Side-chain changes in a minibinder against pyocin activator protein PrtN

The starting design was a helical minibinder of 67 residues, modelled against the bacterial pyocin activator protein PrtN. It sat over a helix near the target's N-terminus and the loops on either side.

Target sequence: MEKPDLKLNTFTILCMRYLSPIVPLDTIVEDYFTHIDIKTARKRANFHELPFPAFRIDNSNKAPYMVRLEDLAIFLDSLYQTHKHDYDAMNNVSNHKKMNSK

Starting binder sequence: SAVEEFLLSYFSPEDQRLFRRQGRRHPEIYNGILREVEEAGVPDDQLPERFGELWTQAVYRRAAAQQ

Modelled complex:
């Protein structure tokens, strides 16, 4: 029997992966943003230049930057929607409008 | 178990390895949730969603206990 086409939401998947609602930025960069140097990611966190919030748990300059999985999921979903929109425009509109041109 | 194998089939091999590792690190959470969905007789097409709900609840419960 073929599996149903079920889709878990992004936040749920992240929670399954990390078992914490708050995860170190370094871990997220290593897992999802392998093209970015960790020192660059920390600099972007310090200047609020990441596409999702990052914060330190306390006021120590030694504290690692942390990210809420809720915020990461929002960003990843937004990124997916942008790419899905482009995919639909290139593939579905071309295919389906060609069928409807007559 | 059959339930676990069906549930994990929704994930890539990389994610399956990760989730099994998390199950070894937190067996009380992982195995407890598997047992709950098995005992409740959750239908196959609802397993991923229900497991995810219970896992998310456990994550938040853990965070609240640490505060």
């Amino acid at each position: 029997m073929e599996k149903p086409d079920l889709k878990l939401n992004t936040f749920t998947i992240l929670c399954m992966r990390y078992l914490s609602p708050i995860v170190p930025l370094d871990t997220i960069v290593e897992d999802y943003f392998t093209h970015i140097d960790i020192k660059t990611a920390r600099k972007r966190a310090n200047f609020h230049e990441l596409p999702f919030p990052a914060f330190r748990i306390d006021n120590s300059n030694k504290a690692p930057y942390m990210v809420r999985l809720e915020d990461l999921a929002i960003f990843l979903d937004s990124l997916y929607q942008t790419h899905k929109h482009d995919y639909d425009a290139m593939n579905n509109v071309s295919n389906h409008k060609k069928m409807n041109s007559k | 178990s059959a339930v676990e194998e069906f549930l994990l089939s929704y994930f890539s091999p990389e994610d399956q390895r990760l989730f099994r590792r998390q199950g070894r690190r937190h067996p009380e959470i992982y195995n407890g949730i598997l047992r709950e969905v098995e005992e409740a007789g959750v239908p196959d097409d609802q397993l991923p969603e229900r497991f995810g709900e219970l896992w998310t609840q456990a994550v938040y419960r853990r965070a609240a206990a640490q505060q």

Binder helix 4 supplied much of the interface. Its F51, W55, T56, V59, Y60 and A63 covered a largely nonpolar patch formed by target F11, C15, M16, L19 and P21. Binder L18, F19 and Q22 in helix 2, with H26 in the following loop, met target M16, R17 and L19, while binder F6, S9, Y10 and F11 lay along the target's N-terminal loop.

Every structure and outcome here came from computation, and none from an assay. Each round mutated the current lead, meaning the best design so far, which at first was the starting design.

Round 1 introduced Q22F in binder helix 2 and gave a poorer predicted binder. The glutamine had hydrogen-bonded to the backbone of target R17 and rested against target L19. The variant could not be placed reliably, so its contacts were unknown, but a phenyl ring cannot make that hydrogen bond, which may explain the loss.

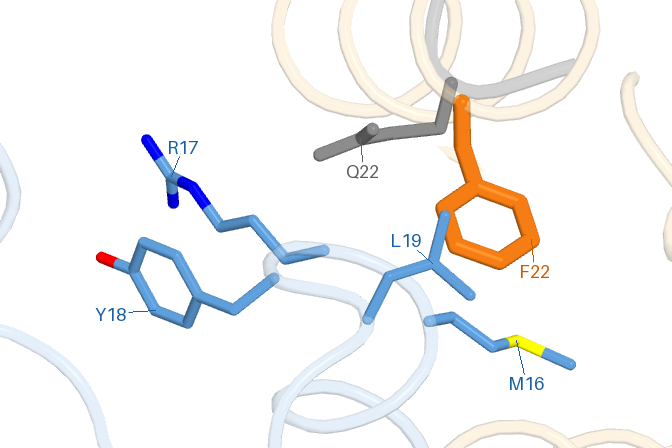
Q22F laid onto the earlier pose, with the old side chain in gray, the new one in orange, and target M16, R17, Y18 and L19 in blue. These views use one predicted model apiece and draw its polar contacts as dashes; a bond that most other predictions lack is treated as absent in the text.

In round 2, Y60F in helix 4 made the design a poorer predicted binder. The tyrosine had set its ring against target F11 and P21 and hydrogen-bonded to target E70. No dependable pose emerged for the variant. Since phenylalanine lacks only the hydroxyl, that hydrogen bond probably mattered.

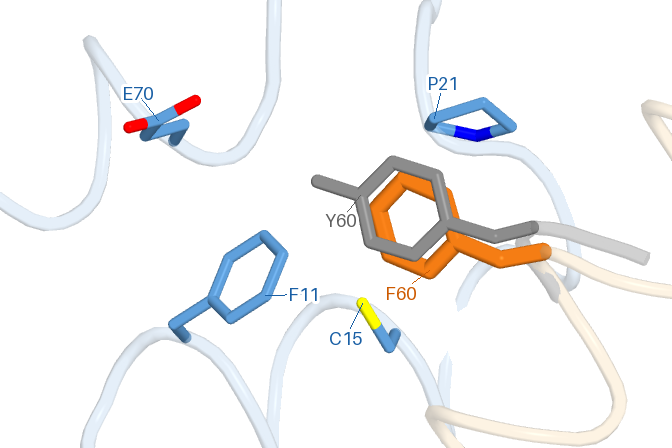
Y60F beside target F11, C15, P21 and E70.

Round 3 tried Y60V at the same site, and the result was a poorer predicted binder than the current lead, with an uncertain pose. Valine is nonpolar but short, so it presumably could neither span target F11 and P21 nor offer anything to target E70.

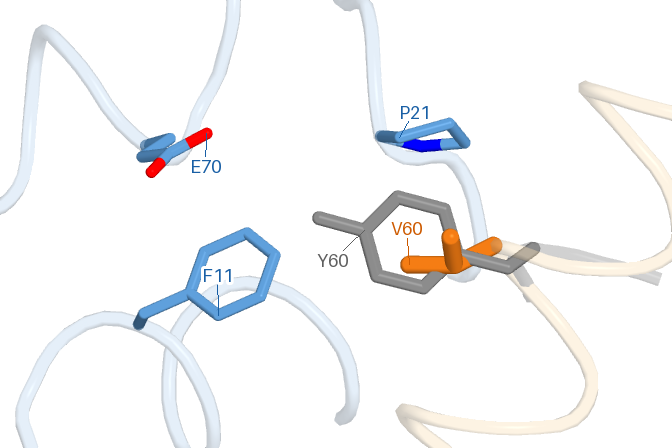
Y60V with target F11, P21 and E70.

Y60N, in round 4, also yielded a poorer predicted binder whose placement was unresolved. Asparagine can form hydrogen bonds but lacks tyrosine's reach and flat nonpolar face. Together, the three replacements suggested that this site used both the ring and its hydroxyl, and the starting design remained the current lead.

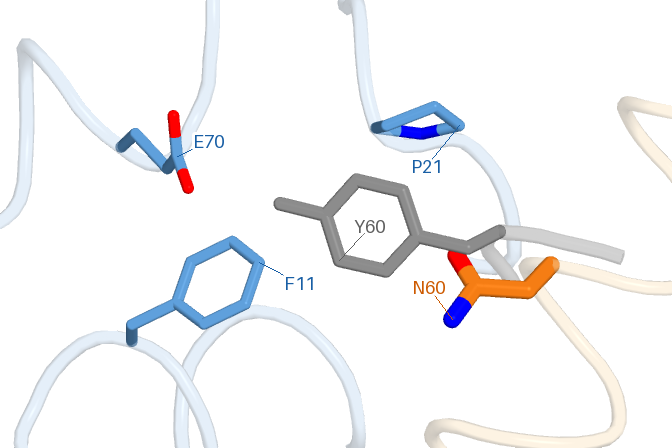
Y60N near target F11, P21 and E70.

Round 5 paired F11L, in the loop after binder helix 1, with D15I in helix 2, producing a better predicted binder. Binder F11 had lain against target L8, whereas the leucine met target L6. The aspartate had made no steady contact, but the isoleucine reached target I13, and elsewhere binder I33 picked up target L19. Replacing a charge with a nonpolar group beside an isoleucine was a plausible source of the gain, although neither mutation was tested alone. Both were carried forward.

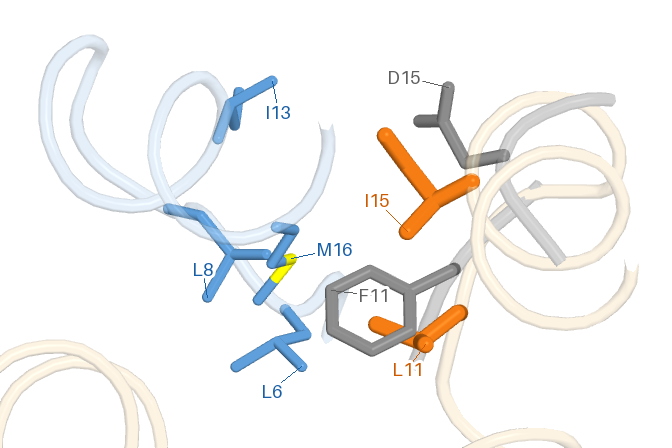
F11L and D15I, with the old binder laid onto the new pose, beside target L6, L8, I13 and M16.

With V59K in helix 4, round 6 gave a far poorer predicted binder. The valine had nestled among target C15, L19 and S20. The variant had no trustworthy pose, and a likely reason was the cost of forcing a long, charged side chain into a mostly nonpolar site.

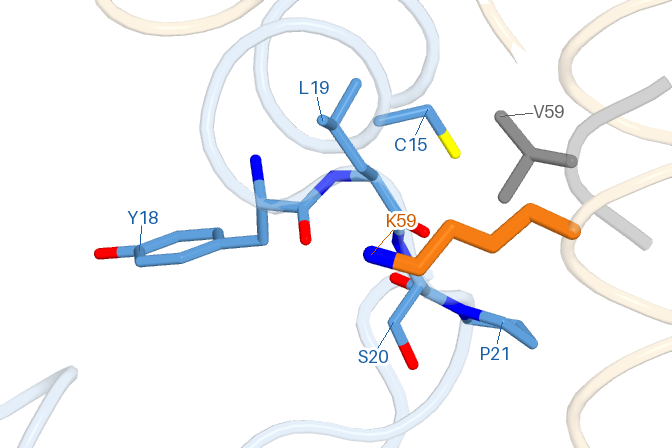
V59K laid onto the earlier pose, with target C15, Y18, L19, S20 and P21.

Round 7 tested V59I, which was neither a better nor a poorer predicted binder to any clear degree. Isoleucine kept the valine's partners and added target P21, while binder F51 lost its hold on target M16. The site appeared to tolerate a slightly larger side chain with the same nonpolar, beta-branched character, meaning one that forks at its first carbon. The current lead kept V59.

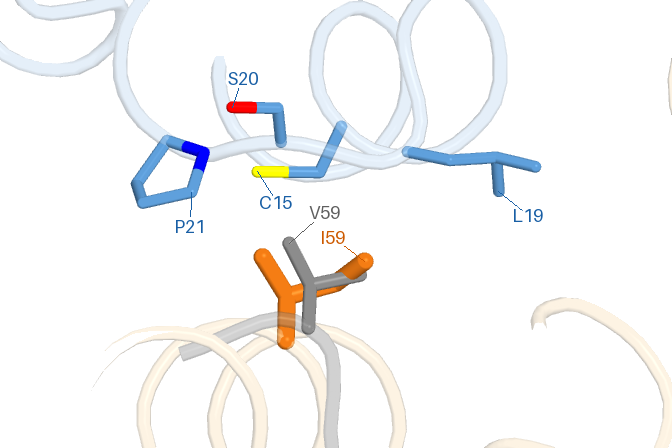
V59I among target C15, L19, S20 and P21.

Round 8 made T56V in helix 4, and a far better predicted binder resulted. The threonine had touched target F11, T12 and C15, and the valine touched the latter two. Elsewhere, binder F19 gained target L8, and binder Q22 moved from target L19 to target M16, adding a hydrogen bond to its backbone. Binder Y10 and L11 lost contact with target P4 and L6, respectively.

Valine has nearly the shape of threonine, with a methyl in place of the hydroxyl. Burying a hydroxyl without a partner costs its bonds to water, so removing it probably suited this patch, even though the position gained no new neighbors. T56V joined the current lead.

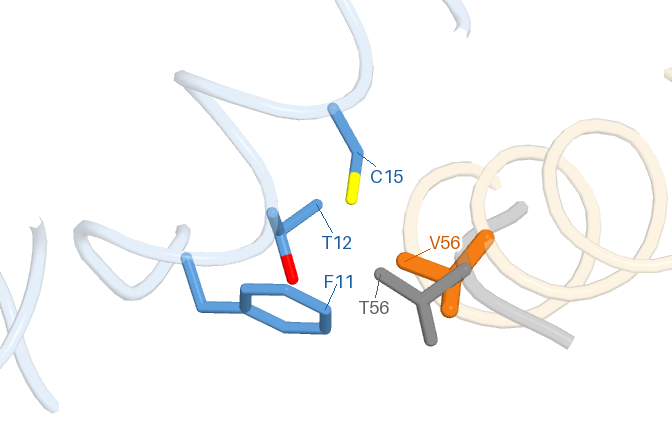
T56V facing target F11, T12 and C15.

L18M in helix 2, the mutation of round 9, gave a far poorer predicted binder. The leucine had rested on target M16 and R17. Methionine kept both and added target I13, while binder S9 and Y10 regained contacts with target K3 and P4. These contacts did not explain the drop, and showed that touching more of the target need not improve a prediction.

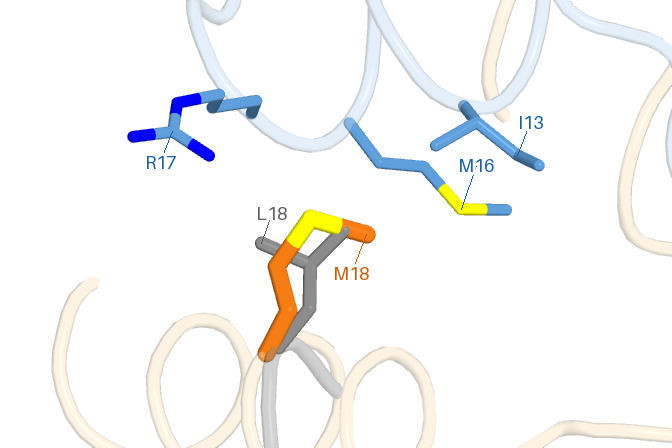
L18M alongside target I13, M16 and R17.

Round 10 combined L11W in the binder's first loop with V59S in helix 4, and the pair made a far poorer predicted binder. Tryptophan lay against target L8, as the leucine did in the current lead. Serine kept the valine's neighbors and hydrogen-bonded to the backbone of target C15, but binder W55 lost both its hydrogen bond and its packing there, and binder F19 lost target L8. New contacts from binder Y10 and R62 apparently did not compensate. The damage could not be assigned to either mutation alone.

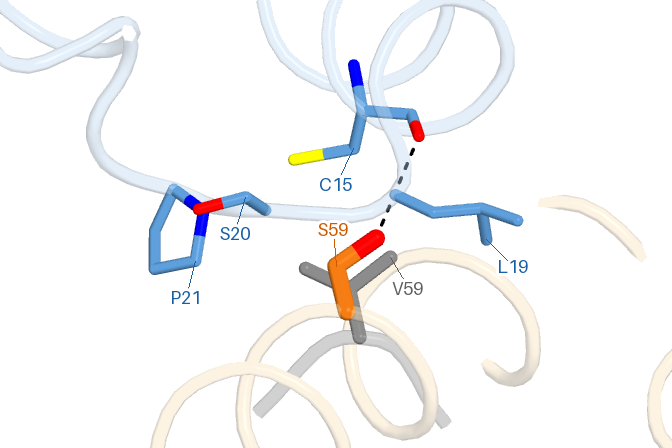
V59S with target C15, L19, S20 and P21.

In round 11, H26Y in the loop after helix 2 came together with V59L, again making a far poorer predicted binder. Tyrosine stayed on target L19, like the histidine, and leucine added target P21 to the valine's contacts. Binder R62 gained target L19, while binder V56 lost target T12. Leucine branches farther from the backbone than valine or isoleucine and may have shifted the helix, but the bulkier tyrosine could equally have been responsible.

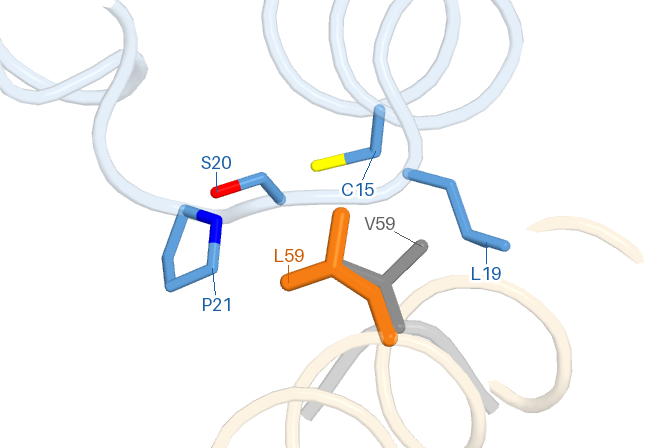
V59L next to target C15, L19, S20 and P21.

Round 12 brought V56L in helix 4, a far poorer predicted binder. Valine had fitted against target T12 and C15, and the leucine variant could not be placed with confidence. Read alongside the threonine result, this suggested that the site needed a side chain that was compact as well as nonpolar.

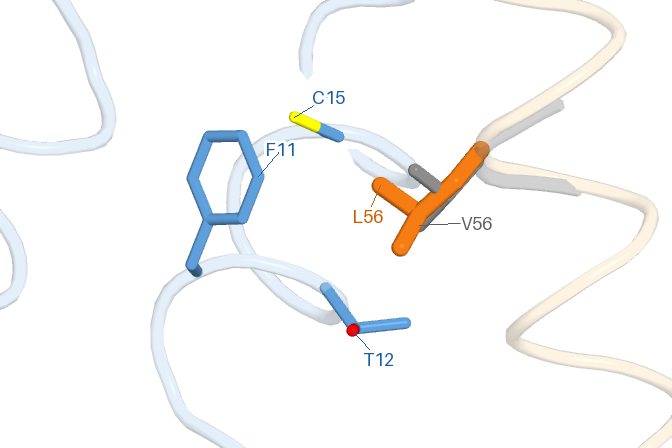
V56L beside target F11, T12 and C15.

Round 13 changed the neighboring position with W55A and produced a poorer predicted binder. The tryptophan had covered target C15, M16 and L19 and donated a hydrogen bond to the backbone of target C15. Alanine only grazed target M16. Binder L18 and Q22 also stopped packing against that methionine, although binder Y30 reached it and binder F51 met target L8. The rearrangement seemed unable to replace the missing ring.

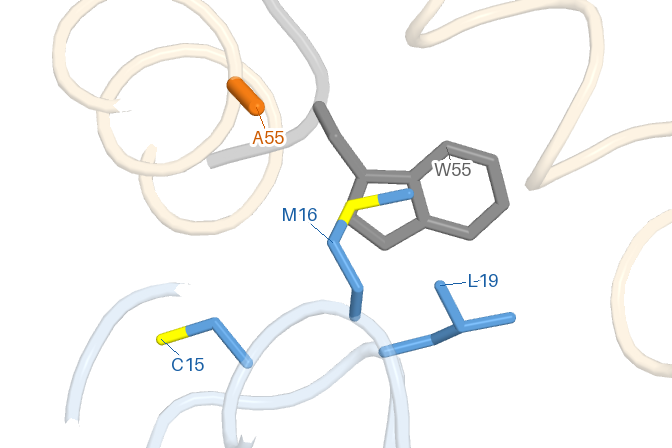
W55A with target C15, M16 and L19.

W55F followed in round 14 and was likewise a poorer predicted binder than the current lead. Phenylalanine retained target M16 and L19 but lost target C15, having no ring NH for the hydrogen bond. Among other shifts, binder L11 and F19 both left target L8. An aromatic ring alone appeared insufficient.

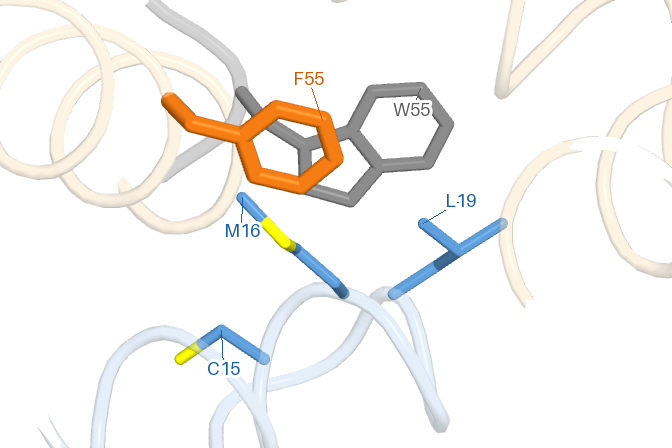
W55F against target C15, M16 and L19.

Round 15 tested W55Q, which made a far poorer predicted binder. Of the tryptophan's partners, glutamine kept only target M16. Binder L11 and L18 lost their packing against the target, while binder I15 and Q22 gained some. Although glutamine can donate a hydrogen bond, it made none here, and an unpaired amide on a nonpolar patch may have cost more than alanine's empty space. W55 stayed.

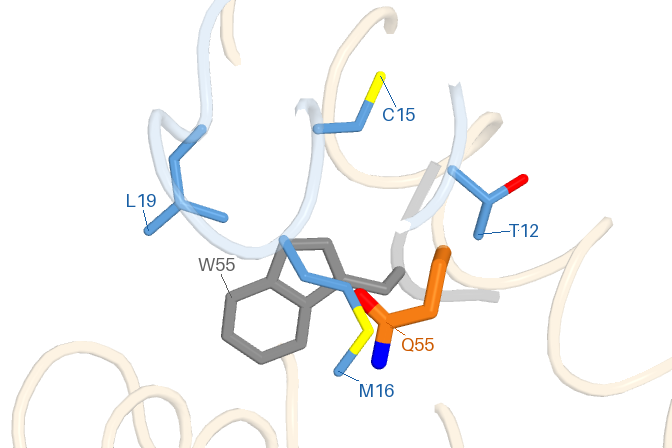
W55Q near target T12, C15, M16 and L19.

In round 16, the loop mutation H26L left the design a far poorer predicted binder. The histidine had leaned on target L19, and the variant had no reliable pose. Leucine would ordinarily suit such a neighbor, so that contact offered little explanation. Histidine may instead have helped to shape the binder's loop.

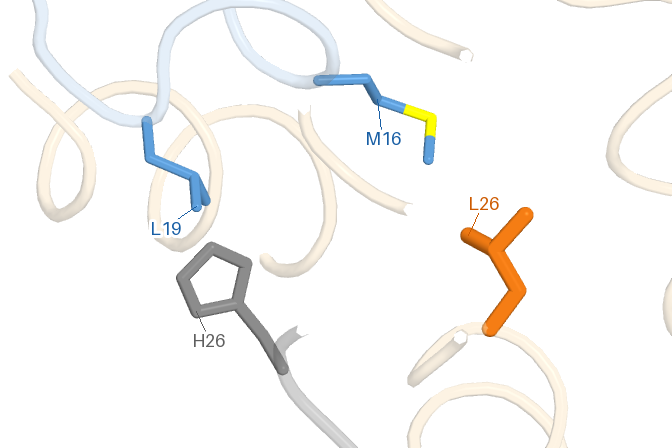
H26L laid onto the earlier pose, beside target M16 and L19.

Round 17 placed F51R in helix 4, and the outcome was a far poorer predicted binder with no settled pose. In the current lead, the phenylalanine only brushed target M16. Arginine may have brought an unwelcome charge to that nonpolar surface or disturbed the binder's own packing. A light contact did not mean that the position was free to change.

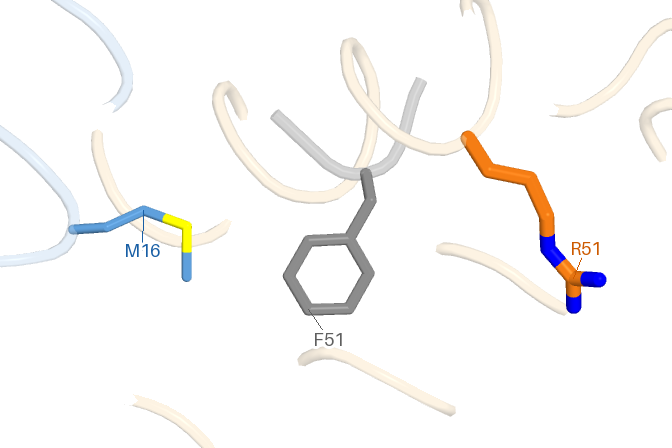
F51R laid onto the earlier pose, with target M16.

Y10Q in helix 1 gave a better predicted binder in round 18. The tyrosine had lain against target K7, whereas glutamine formed a hydrogen bond with it. An amide oxygen is a natural acceptor for lysine's charged amino group, so this pairing probably suited the target's loop better than a bulky ring. The mutation was carried into the current lead.

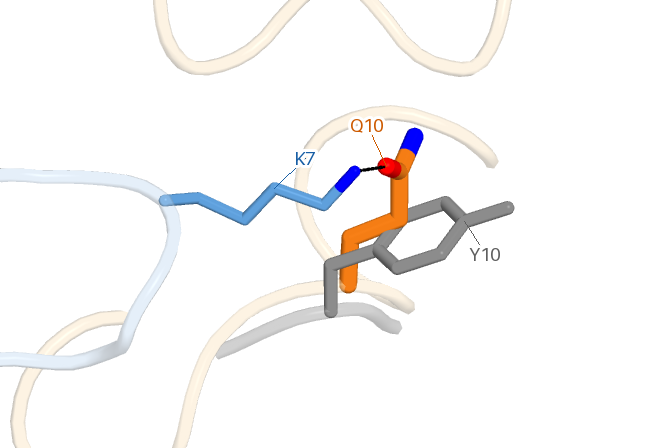
Y10Q beside target K7.

Round 19 joined L18Y in helix 2 with V56T in helix 4 and yielded a far poorer predicted binder. In the current lead, the leucine touched target M16 and R17, and the valine touched target F11, T12 and C15. The variant's pose was too uncertain to read. V56T reversed the favorable mutation of round 8 and probably contributed, but the effect of L18Y could not be separated out. Neither was kept.

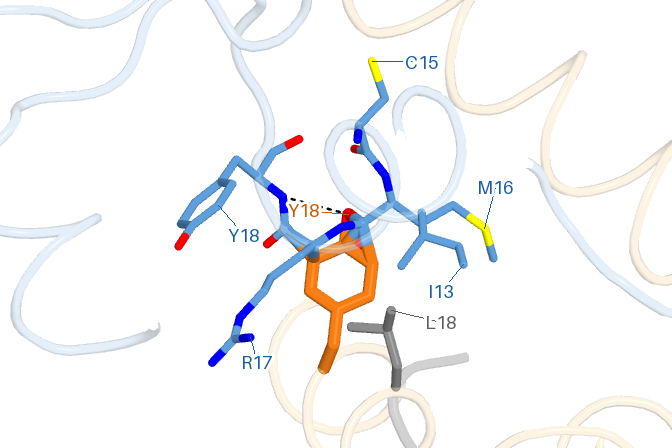
L18Y alongside target I13, C15, M16, R17 and Y18.

The best design overall was therefore that of round 18, carrying Y10Q, F11L, D15I and T56V. It was a far better predicted binder than the start, and its interface was modelled with confidence.

Final binder sequence: SAVEEFLLSQLSPEIQRLFRRQGRRHPEIYNGILREVEEAGVPDDQLPERFGELWVQAVYRRAAAQQ

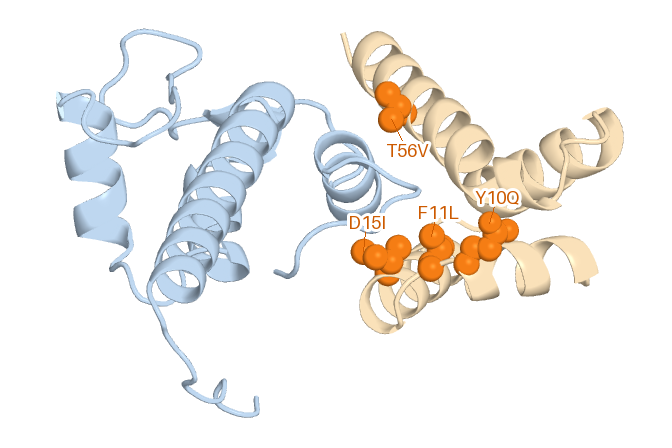
The final complex, with the target in pale blue, the binder in pale orange, and the side chains from Y10Q, F11L, D15I and T56V as orange spheres.

The predictions favored a binder whose helix 4 fitted closely over the target's nonpolar patch. Binder position 55 did best as tryptophan, covering target C15, M16 and L19 while bonding to the backbone. Binder position 60 did best as tyrosine, with its ring on target F11 and P21 and its hydroxyl at target E70. Between them, compact, nonpolar, beta-branched residues were preferred: valine at 56, and valine or isoleucine at 59.

Around that core, the predictions favored binder glutamines at 10 and 22, hydrogen-bonding to target K7 and to the backbone of target M16 and R17, respectively. They also favored keeping binder L18, H26 and F51, and adopting binder L11 and I15 as a pair against target L8 and I13. The binder changes to avoid were a positive charge at 51 or 59, a polar or larger residue at 56, and replacements at 22, 55 or 60 that gave up a hydrogen bond to the target.